A glycine, preceded by two aspartates in an acidic loop between strands, is the landmark of this site on a SWIM-type domain-containing protein from Streptomyces. The binder is a 64-residue miniprotein that meets this target with its first two helices. Every structure here is computed, and every verdict on binding comes from a predicted interface rather than a measurement.

Target sequence: MRAHTKATEHGRCLKCRRPLRKPTPDGYGPKCRAKLRRAARTDTTHPKWQTAKAMELLELGAIVPLRQNRIFLVVSDDGTELYRTAATGQCNCPAGLRSVRCYHSVAAHLVAAA

Starting binder: QNLEEAIFRFMRIHKRYEGVPPFRMFQNFIFLIMDKIDRQGEVSEREVEEAAREAARRALAEMQ

Co-folded model of the target and the binder:
Amino acid sequence: MRAHTKATEHGRCLKCRRPLRKPTPDGYGPKCRAKLRRAARTDTTHPKWQTAKAMELLELGAIVPLRQNRIFLVVSDDGTELYRTAATGQCNCPAGLRSVRCYHSVAAHLVAAA
Amino acid sequence: QNLEEAIFRFMRIHKRYEGVPPFRMFQNFIFLIMDKIDRQGEVSEREVEEAAREAARRALAEMQ
Repeated sequence: MRAHTKATEHGRCLKCRRPLRKPTPDGYGPKCRAKLRRAARTDTTHPKWQTAKAMELLELGAIVPLRQNRIFLVVSDDGTELYRTAATGQCNCPAGLRSVRCYHSVAAHLVAAA
Repeated sequence: QNLEEAIFRFMRIHKRYEGVPPFRMFQNFIFLIMDKIDRQGEVSEREVEEAAREAARRALAEMQ
């Protein structure tokens, strides 16, 4: 094993950091994506439409985990804004600032739970 | 790590790229910047600017 990191051909999974074997448009490896899809299917604490929207954002590659999967950066639906979202449900998007549940926080919850 | 700082800087930069698909530019930027951080530990402001320009270029190329 060499002493320095080689560039990976297809990057690394945003969740587990393992090298990707194939290009992925969302930045997540297949094992981690499967865990995320299972977490979305088995979630009983959020409306199905919110888990569906959260998974759409994740598949767009809009969700970047920070700080050991506790804080996330989430790109807005139209791709123009960046929100800081806690896995515990807080988000600084317009809905979150009004204490309205948003699917950005659902996405953070699913990534953290998986 | 300065990943969070790089992404916040990108969000200011990307507004200069009118007509570039923002999700595709962001995804390309994340790929480029994470690769640099993986190889060298951190990135400079200049490298963030370079990655954003390259991300825009790639996003536009994907439109064709």

The landmark is target Gly79. The neighboring strands carry the nonpolar side chains of Val64, Leu66, Leu73, Val75 and Leu82, while loops near the target's N terminus supply Arg12 and Arg17. Each mutant is made from, and compared with, the baseline: the best design so far, initially the starting binder.

## Mutant 1: H14Y

What happens when H14Y puts a larger ring on the binder's first helix?

Prediction: Computed binding is about the same, and the baseline stays. His14 rests against target Thr80, whereas tyrosine hydrogen-bonds to that residue's backbone and reaches target Leu82. New contacts need not bring a net gain.

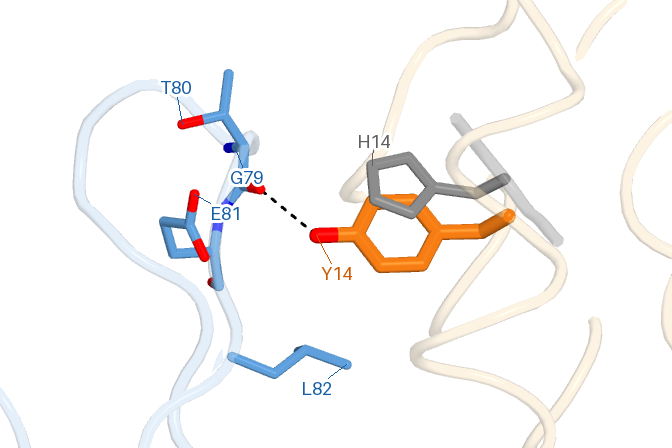
H14Y beside target Thr80 and Leu82, with the old side chain gray, the new one orange and target residues blue. Only one of the repeated predictions is pictured each time, with dashes for its possible hydrogen bonds; the description keeps to bonds found in a majority of the models.

## Mutant 2: I7P

How does the binder fare with I7P, a proline in its first helix?

Prediction: The mutant comes out far behind and is dropped. Ile7 lies against target Val64, Leu73 and Leu82, but the proline mutant cannot be placed reliably. Proline lacks a backbone amide hydrogen and probably distorts the helix facing these strands.

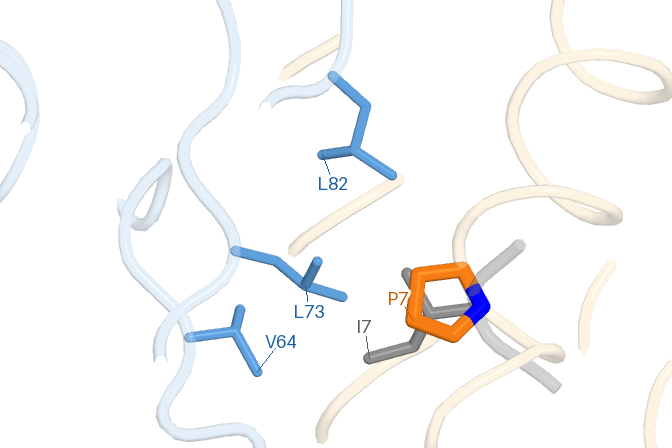
I7P with target Val64, Leu73 and Leu82.

## Mutant 3: Q27L

Q27L trades an amide for a hydrocarbon on the binder's second helix. What follows?

Prediction: The calculation has no real preference, so glutamine stays. Gln27 touches target Gly61, while leucine lies against target Asp26 and Gly27, apparently an even exchange.

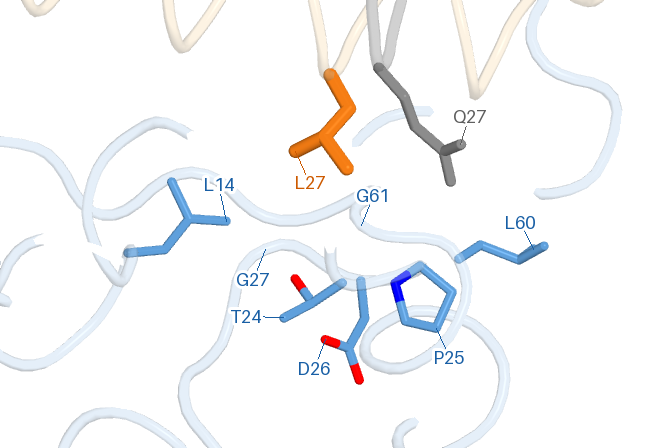
Q27L among target Asp26, Gly27 and Gly61.

## Mutant 4: F23G

What does F23G do by removing a side chain from the second helix?

Prediction: Computed binding goes down, and the edit is discarded. Binder Phe23 spans target Leu60, Ala62, Val75, Asp77 and Gly79. With glycine, no dependable arrangement emerges. Losing the ring presumably leaves that surface uncovered, and glycine may also loosen the helix.

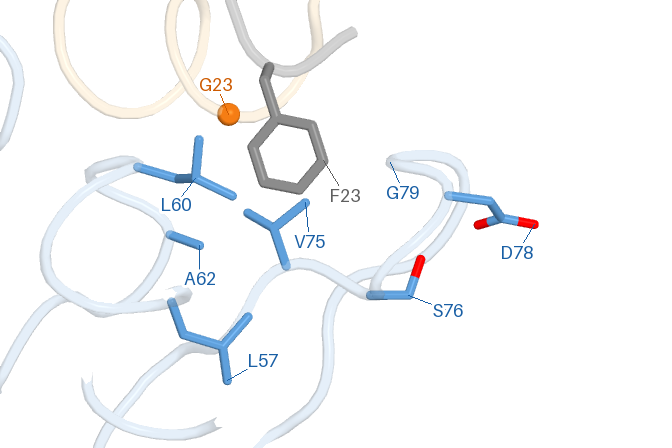
F23G with target Leu60, Ala62, Val75 and Gly79.

## Mutant 5: F26Y

F26Y adds a hydroxyl to a ring on the second helix. How does it compare?

Prediction: It is disfavored by the calculation, so the binder keeps Phe26. That ring sits on target Val64 and Val75, while the tyrosine mutant's placement is uncertain. A plausible cost is burying a hydroxyl against side chains that cannot hydrogen-bond to it.

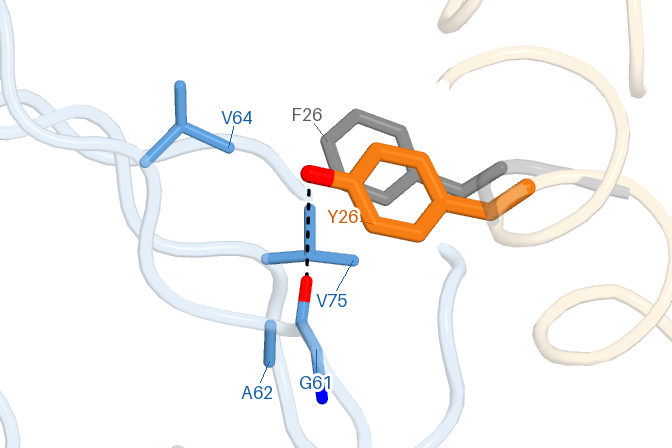
F26Y next to target Val64 and Val75.

## Mutant 6: H14R

What comes of H14R, which gives the first helix a long, positively charged side chain?

Prediction: Computed binding goes up sharply, and H14R joins the baseline. Where histidine leans on target Thr80, arginine hydrogen-bonds to the backbone of target Gly79. Its reach and charge may suit this acidic loop, although the contacts alone do not establish why the gain is so large.

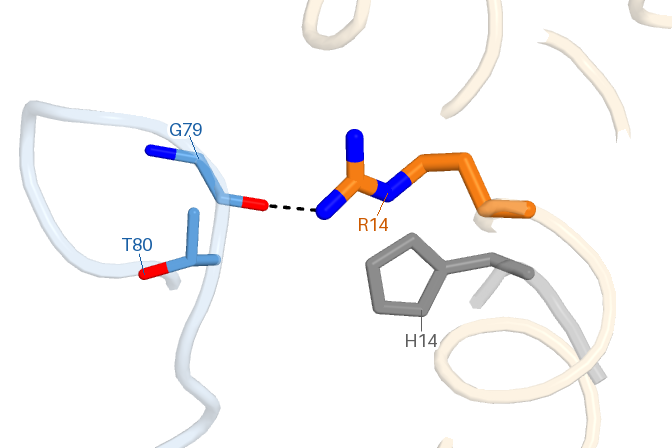
H14R beside target Gly79 and Thr80.

## Mutant 7: Q27L

How does Q27L fare in a binder that carries Arg14?

Prediction: It falls far behind and is set aside. In this baseline, Gln27 touches target Asp26 and Gly61 and hydrogen-bonds to the Gly61 backbone. Leucine again meets target Asp26 and Gly27, and binder Met34 shifts from target Leu14 to Arg17. Glutamine now has a hydrogen bond to lose, which may explain why the same edit was neutral earlier.

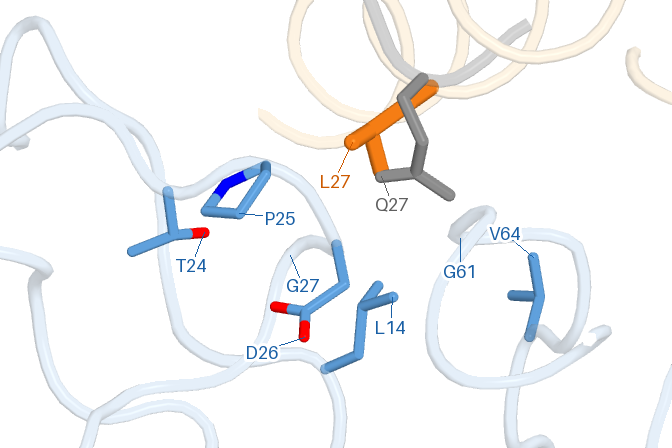
Q27L with target Leu14, Asp26, Gly27 and Gly61.

## Mutant 8: F23H

What is the effect of F23H, which substitutes a smaller, polar ring?

Prediction: The edit is predicted to boost binding and is carried forward. Histidine keeps phenylalanine's contacts with target Leu60, Val75, Asp77 and Gly79, exchanges Ala62 for Asp78, and hydrogen-bonds to the backbone of target Ser76. A flat ring with polar nitrogens seems suited to this border between nonpolar surface and acidic loop.

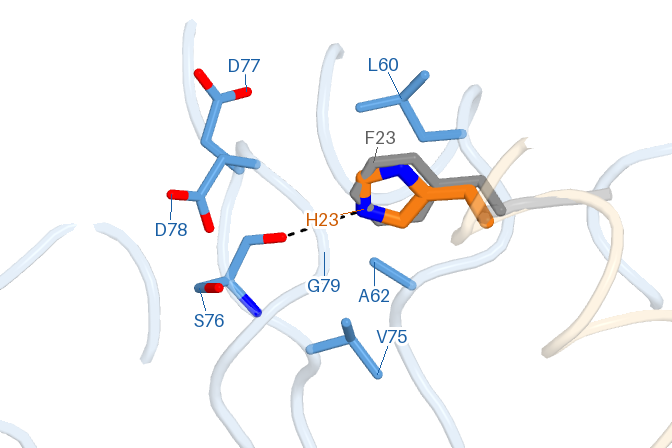
F23H among target Leu60, Val75, Ser76, Asp77 and Asp78.

## Mutant 9: Q27L

With both Arg14 and His23 in the binder, what does Q27L do?

Prediction: Computed binding drops, and Gln27 remains. Leucine again gives up the hydrogen bond to target Gly61 and lies against Asp26 and Gly27. Binder Phe31 also leaves target His10 for Leu20 and Gly27, while binder Met34 moves from target Leu14 to Arg17. The glutamine may help hold the second helix in position.

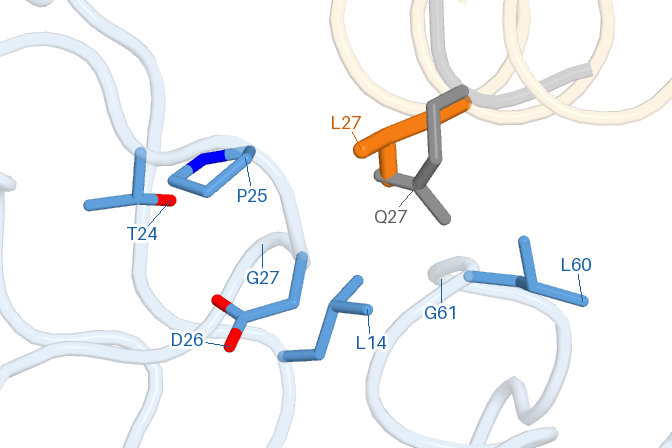
Q27L near target Asp26, Gly27 and Gly61.

## Mutant 10: I7A

How does the binder respond when I7A shortens a nonpolar side chain on the first helix?

Prediction: The mutant comes out ahead and becomes the baseline. Ile7 presses on target Leu73 and Leu82, which alanine only grazes. Binder Phe26 gains contact with target Leu82, and binder Glu4 loses target Leu73. Unlike proline, alanine favors a helix, and its small size may let neighboring side chains settle onto the strands.

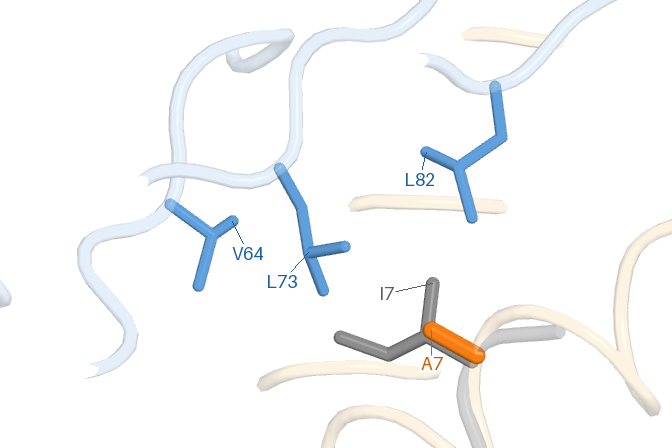
I7A facing target Val64, Leu73 and Leu82.

## Mutant 11: H23L

H23L replaces a ring with a branched hydrocarbon. What is the result?

Prediction: The calculation strongly disfavors it, so His23 stays. Leucine still meets target Leu60, Val75, Asp77 and Gly79, but loses Asp78 and the hydrogen bond to the Ser76 backbone. Nonpolar bulk alone appears insufficient here. The missing feature could be flat shape, polarity or both.

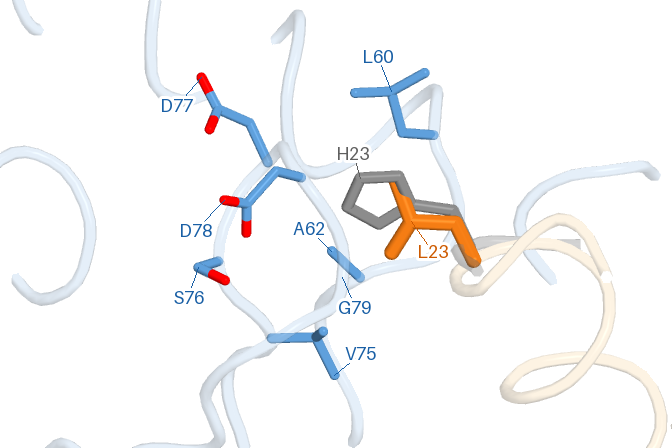
H23L with target Leu60, Val75, Ser76 and Asp78.

## Mutant 12: F8M

What changes when F8M puts a flexible chain in place of a ring on the first helix?

Prediction: Computed binding holds roughly level, and the edit is not kept. Phe8 covers target Leu73 and Leu82, whereas methionine only brushes Leu82. Binder Arg14 gains a hydrogen bond to the backbone of target Thr80, possibly offsetting the lost packing.

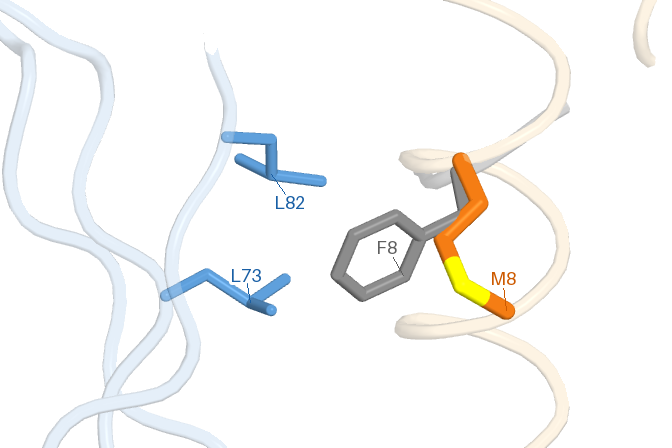
F8M beside target Leu73 and Leu82.

## Mutant 13: R39E

R39E reverses a charge on the second helix. How does the mutant fare?

Prediction: It finishes about even, leaving the baseline unchanged. Arg39 touches target Ala7, and glutamate finds no lasting partner on the target. The alanine contact therefore seems to contribute little.

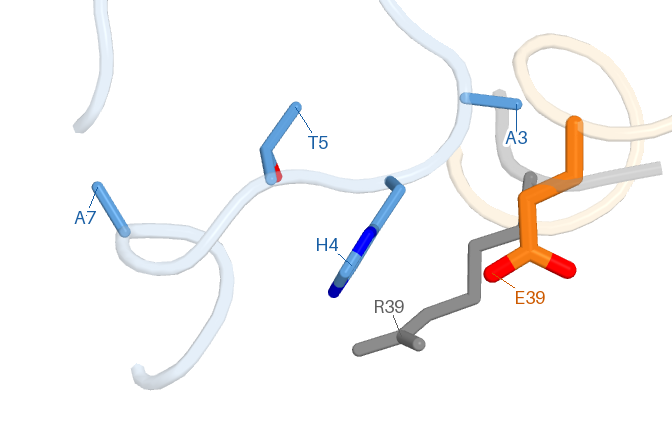
R39E near target His4, Thr5 and Ala7.

## Mutant 14: M34L

What does M34L do by exchanging one nonpolar side chain for another on the second helix?

Prediction: Predicted binding hardly moves, and Met34 is retained. Methionine rests on target Leu14, while leucine only skims Leu14 and Arg17. Elsewhere, binder Arg24 gains contact with target Pro25, which may compensate for the looser fit.

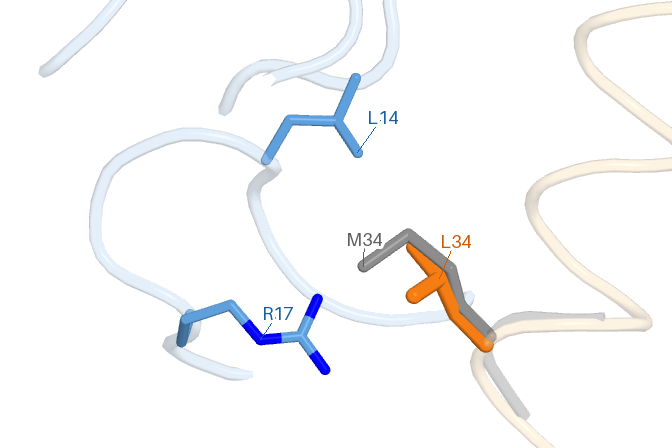
M34L with target Leu14 and Arg17.

## Mutant 15: Q1T

How does Q1T, at the binder's N terminus, affect the design?

Prediction: The calculation rates the two about equally, so the baseline stands. Gln1 has no persistent contact with the target, and threonine just reaches target Arg67. This loop position probably lies too near the edge to matter much.

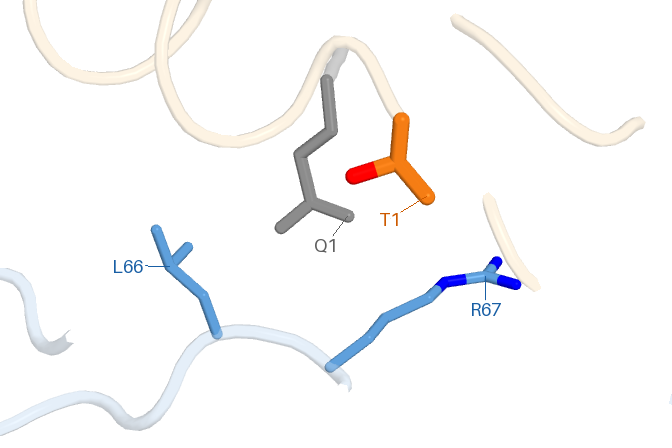
Q1T near target Leu66 and Arg67.

## Mutant 16: F31Y

What follows when F31Y adds a hydroxyl farther along the second helix?

Prediction: Computed binding is essentially unchanged, and Phe31 stays. Phenylalanine lies along target Glu9, His10 and Gly11. Tyrosine keeps the His10 and Gly11 contacts and hydrogen-bonds to the Glu9 backbone. This loop offers a polar partner, which may be why tyrosine is tolerated here but not at binder position 26.

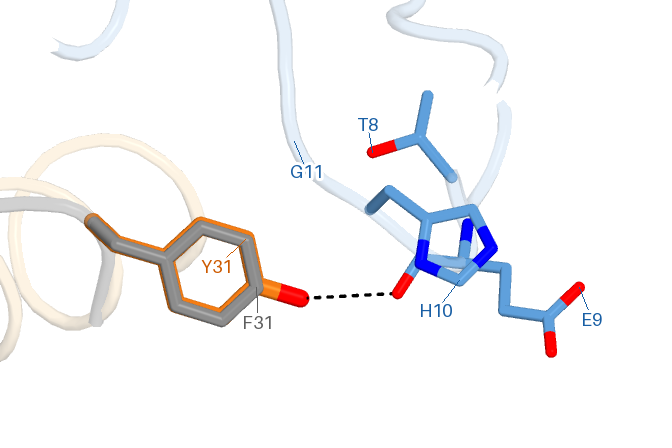
F31Y alongside target Glu9, His10 and Gly11.

## Mutant 17: R14N

R14N replaces arginine with a short, neutral amide. What is the outcome?

Prediction: The mutant comes out about level and is not adopted. Arg14 hydrogen-bonds to the backbone of target Gly79 and touches Thr80, while asparagine makes only glancing contact with Gly79. Neither that bond nor the positive charge appears essential in this baseline, so the contacts leave the large gain from H14R unexplained.

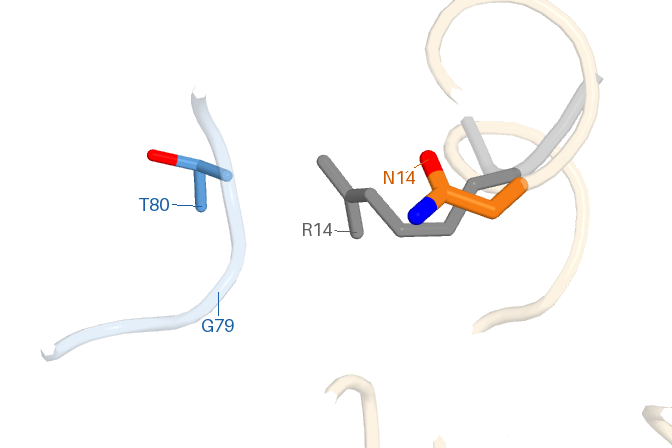
R14N beside target Gly79 and Thr80.

## Mutant 18: H23F

What happens when H23F restores phenylalanine in a binder that now has Ala7?

Prediction: Neither ring is clearly favored by the calculation, and histidine stays. Phenylalanine loses the hydrogen bond to target Ser76 but adds Ala62 and keeps the other contacts, including Asp78, which it lacked earlier. Histidine's advantage thus seems to depend on context, and the flat ring common to both may matter more than the bond.

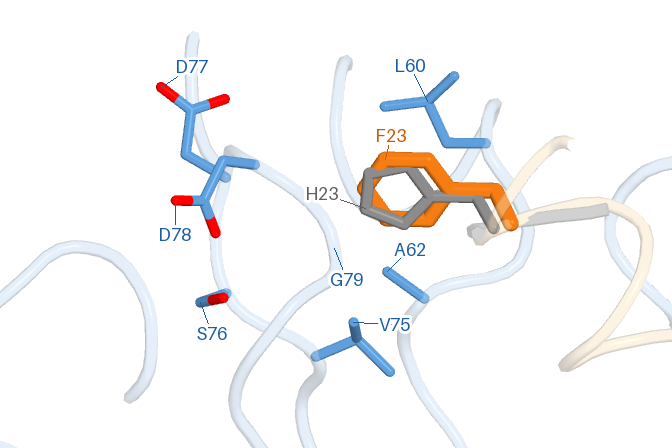
H23F among target Ala62, Val75, Ser76 and Asp78.

## Mutant 19: H23R

How does H23R fare, placing arginine beside the target's acidic loop?

Prediction: It is predicted to diminish binding greatly and is rejected. Arginine touches target Ala62, forms a salt bridge with Asp77, and hydrogen-bonds to Tyr103 and the backbones of Val75 and Ser76. Binder Glu4 and Met34 also pick up target Leu73 and Arg17, respectively. However, histidine's packing against target Leu60, Val75, Asp78 and Gly79 is gone. The polar links probably cannot repay that loss and the cost of stripping water from a charge.

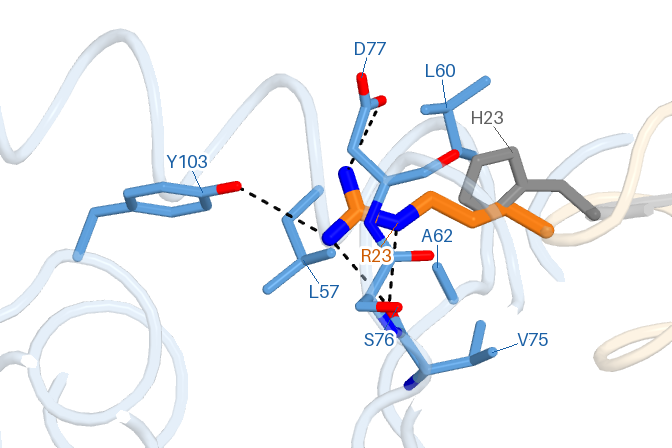
H23R with target Leu60, Val75, Ser76, Asp77 and Tyr103.

## What this target wants

The best design overall is I7A/H14R/F23H. It comes out far ahead of the starting binder in the prediction, and its interface is modelled with confidence.

Final binder: QNLEEAAFRFMRIRKRYEGVPPHRMFQNFIFLIMDKIDRQGEVSEREVEEAAREAARRALAEMQ

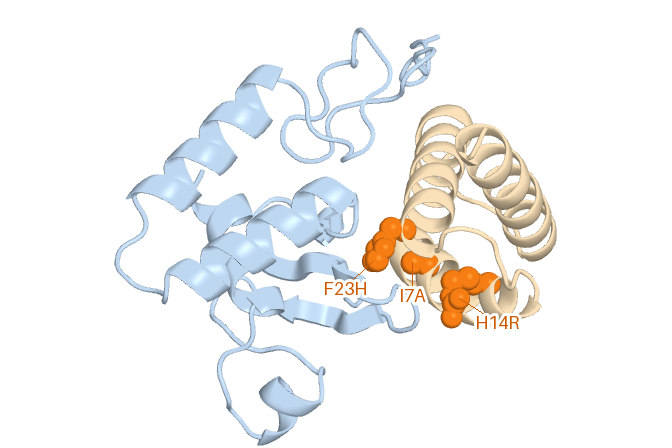
The final complex, with the target pale blue, the binder pale orange and the side chains changed by I7A/H14R/F23H as orange spheres.

On the binder's second helix, the predictions favor a flat ring at position 23, histidine or phenylalanine, against target Leu60, Val75 and the Gly79 loop. They also favor binder Phe26 over target Val64, Val75 and Leu82, and binder Gln27 hydrogen-bonded to the backbone of target Gly61.

On the first helix, they favor a small, helix-forming alanine at position 7. At position 14 they favor arginine beside target Gly79, although asparagine does about as well in the final design. Binder Leu3 and Met11 add nonpolar packing, while salt bridges join binder Glu4 to target Arg84 and binder Asp38 to target Arg12 and Arg17. Those four binder positions go unedited, so their importance is untested. Binder positions 1, 8, 31, 34 and 39 each tolerate the one substitution tried.

The calculations argue against proline at binder position 7, glycine, leucine or arginine at 23, tyrosine at 26, and leucine at 27 once glutamine makes its hydrogen bond. Overall, they suggest choosing side chains for their fit to the surface first, since an added hydrogen bond or salt bridge does not reliably raise computed binding.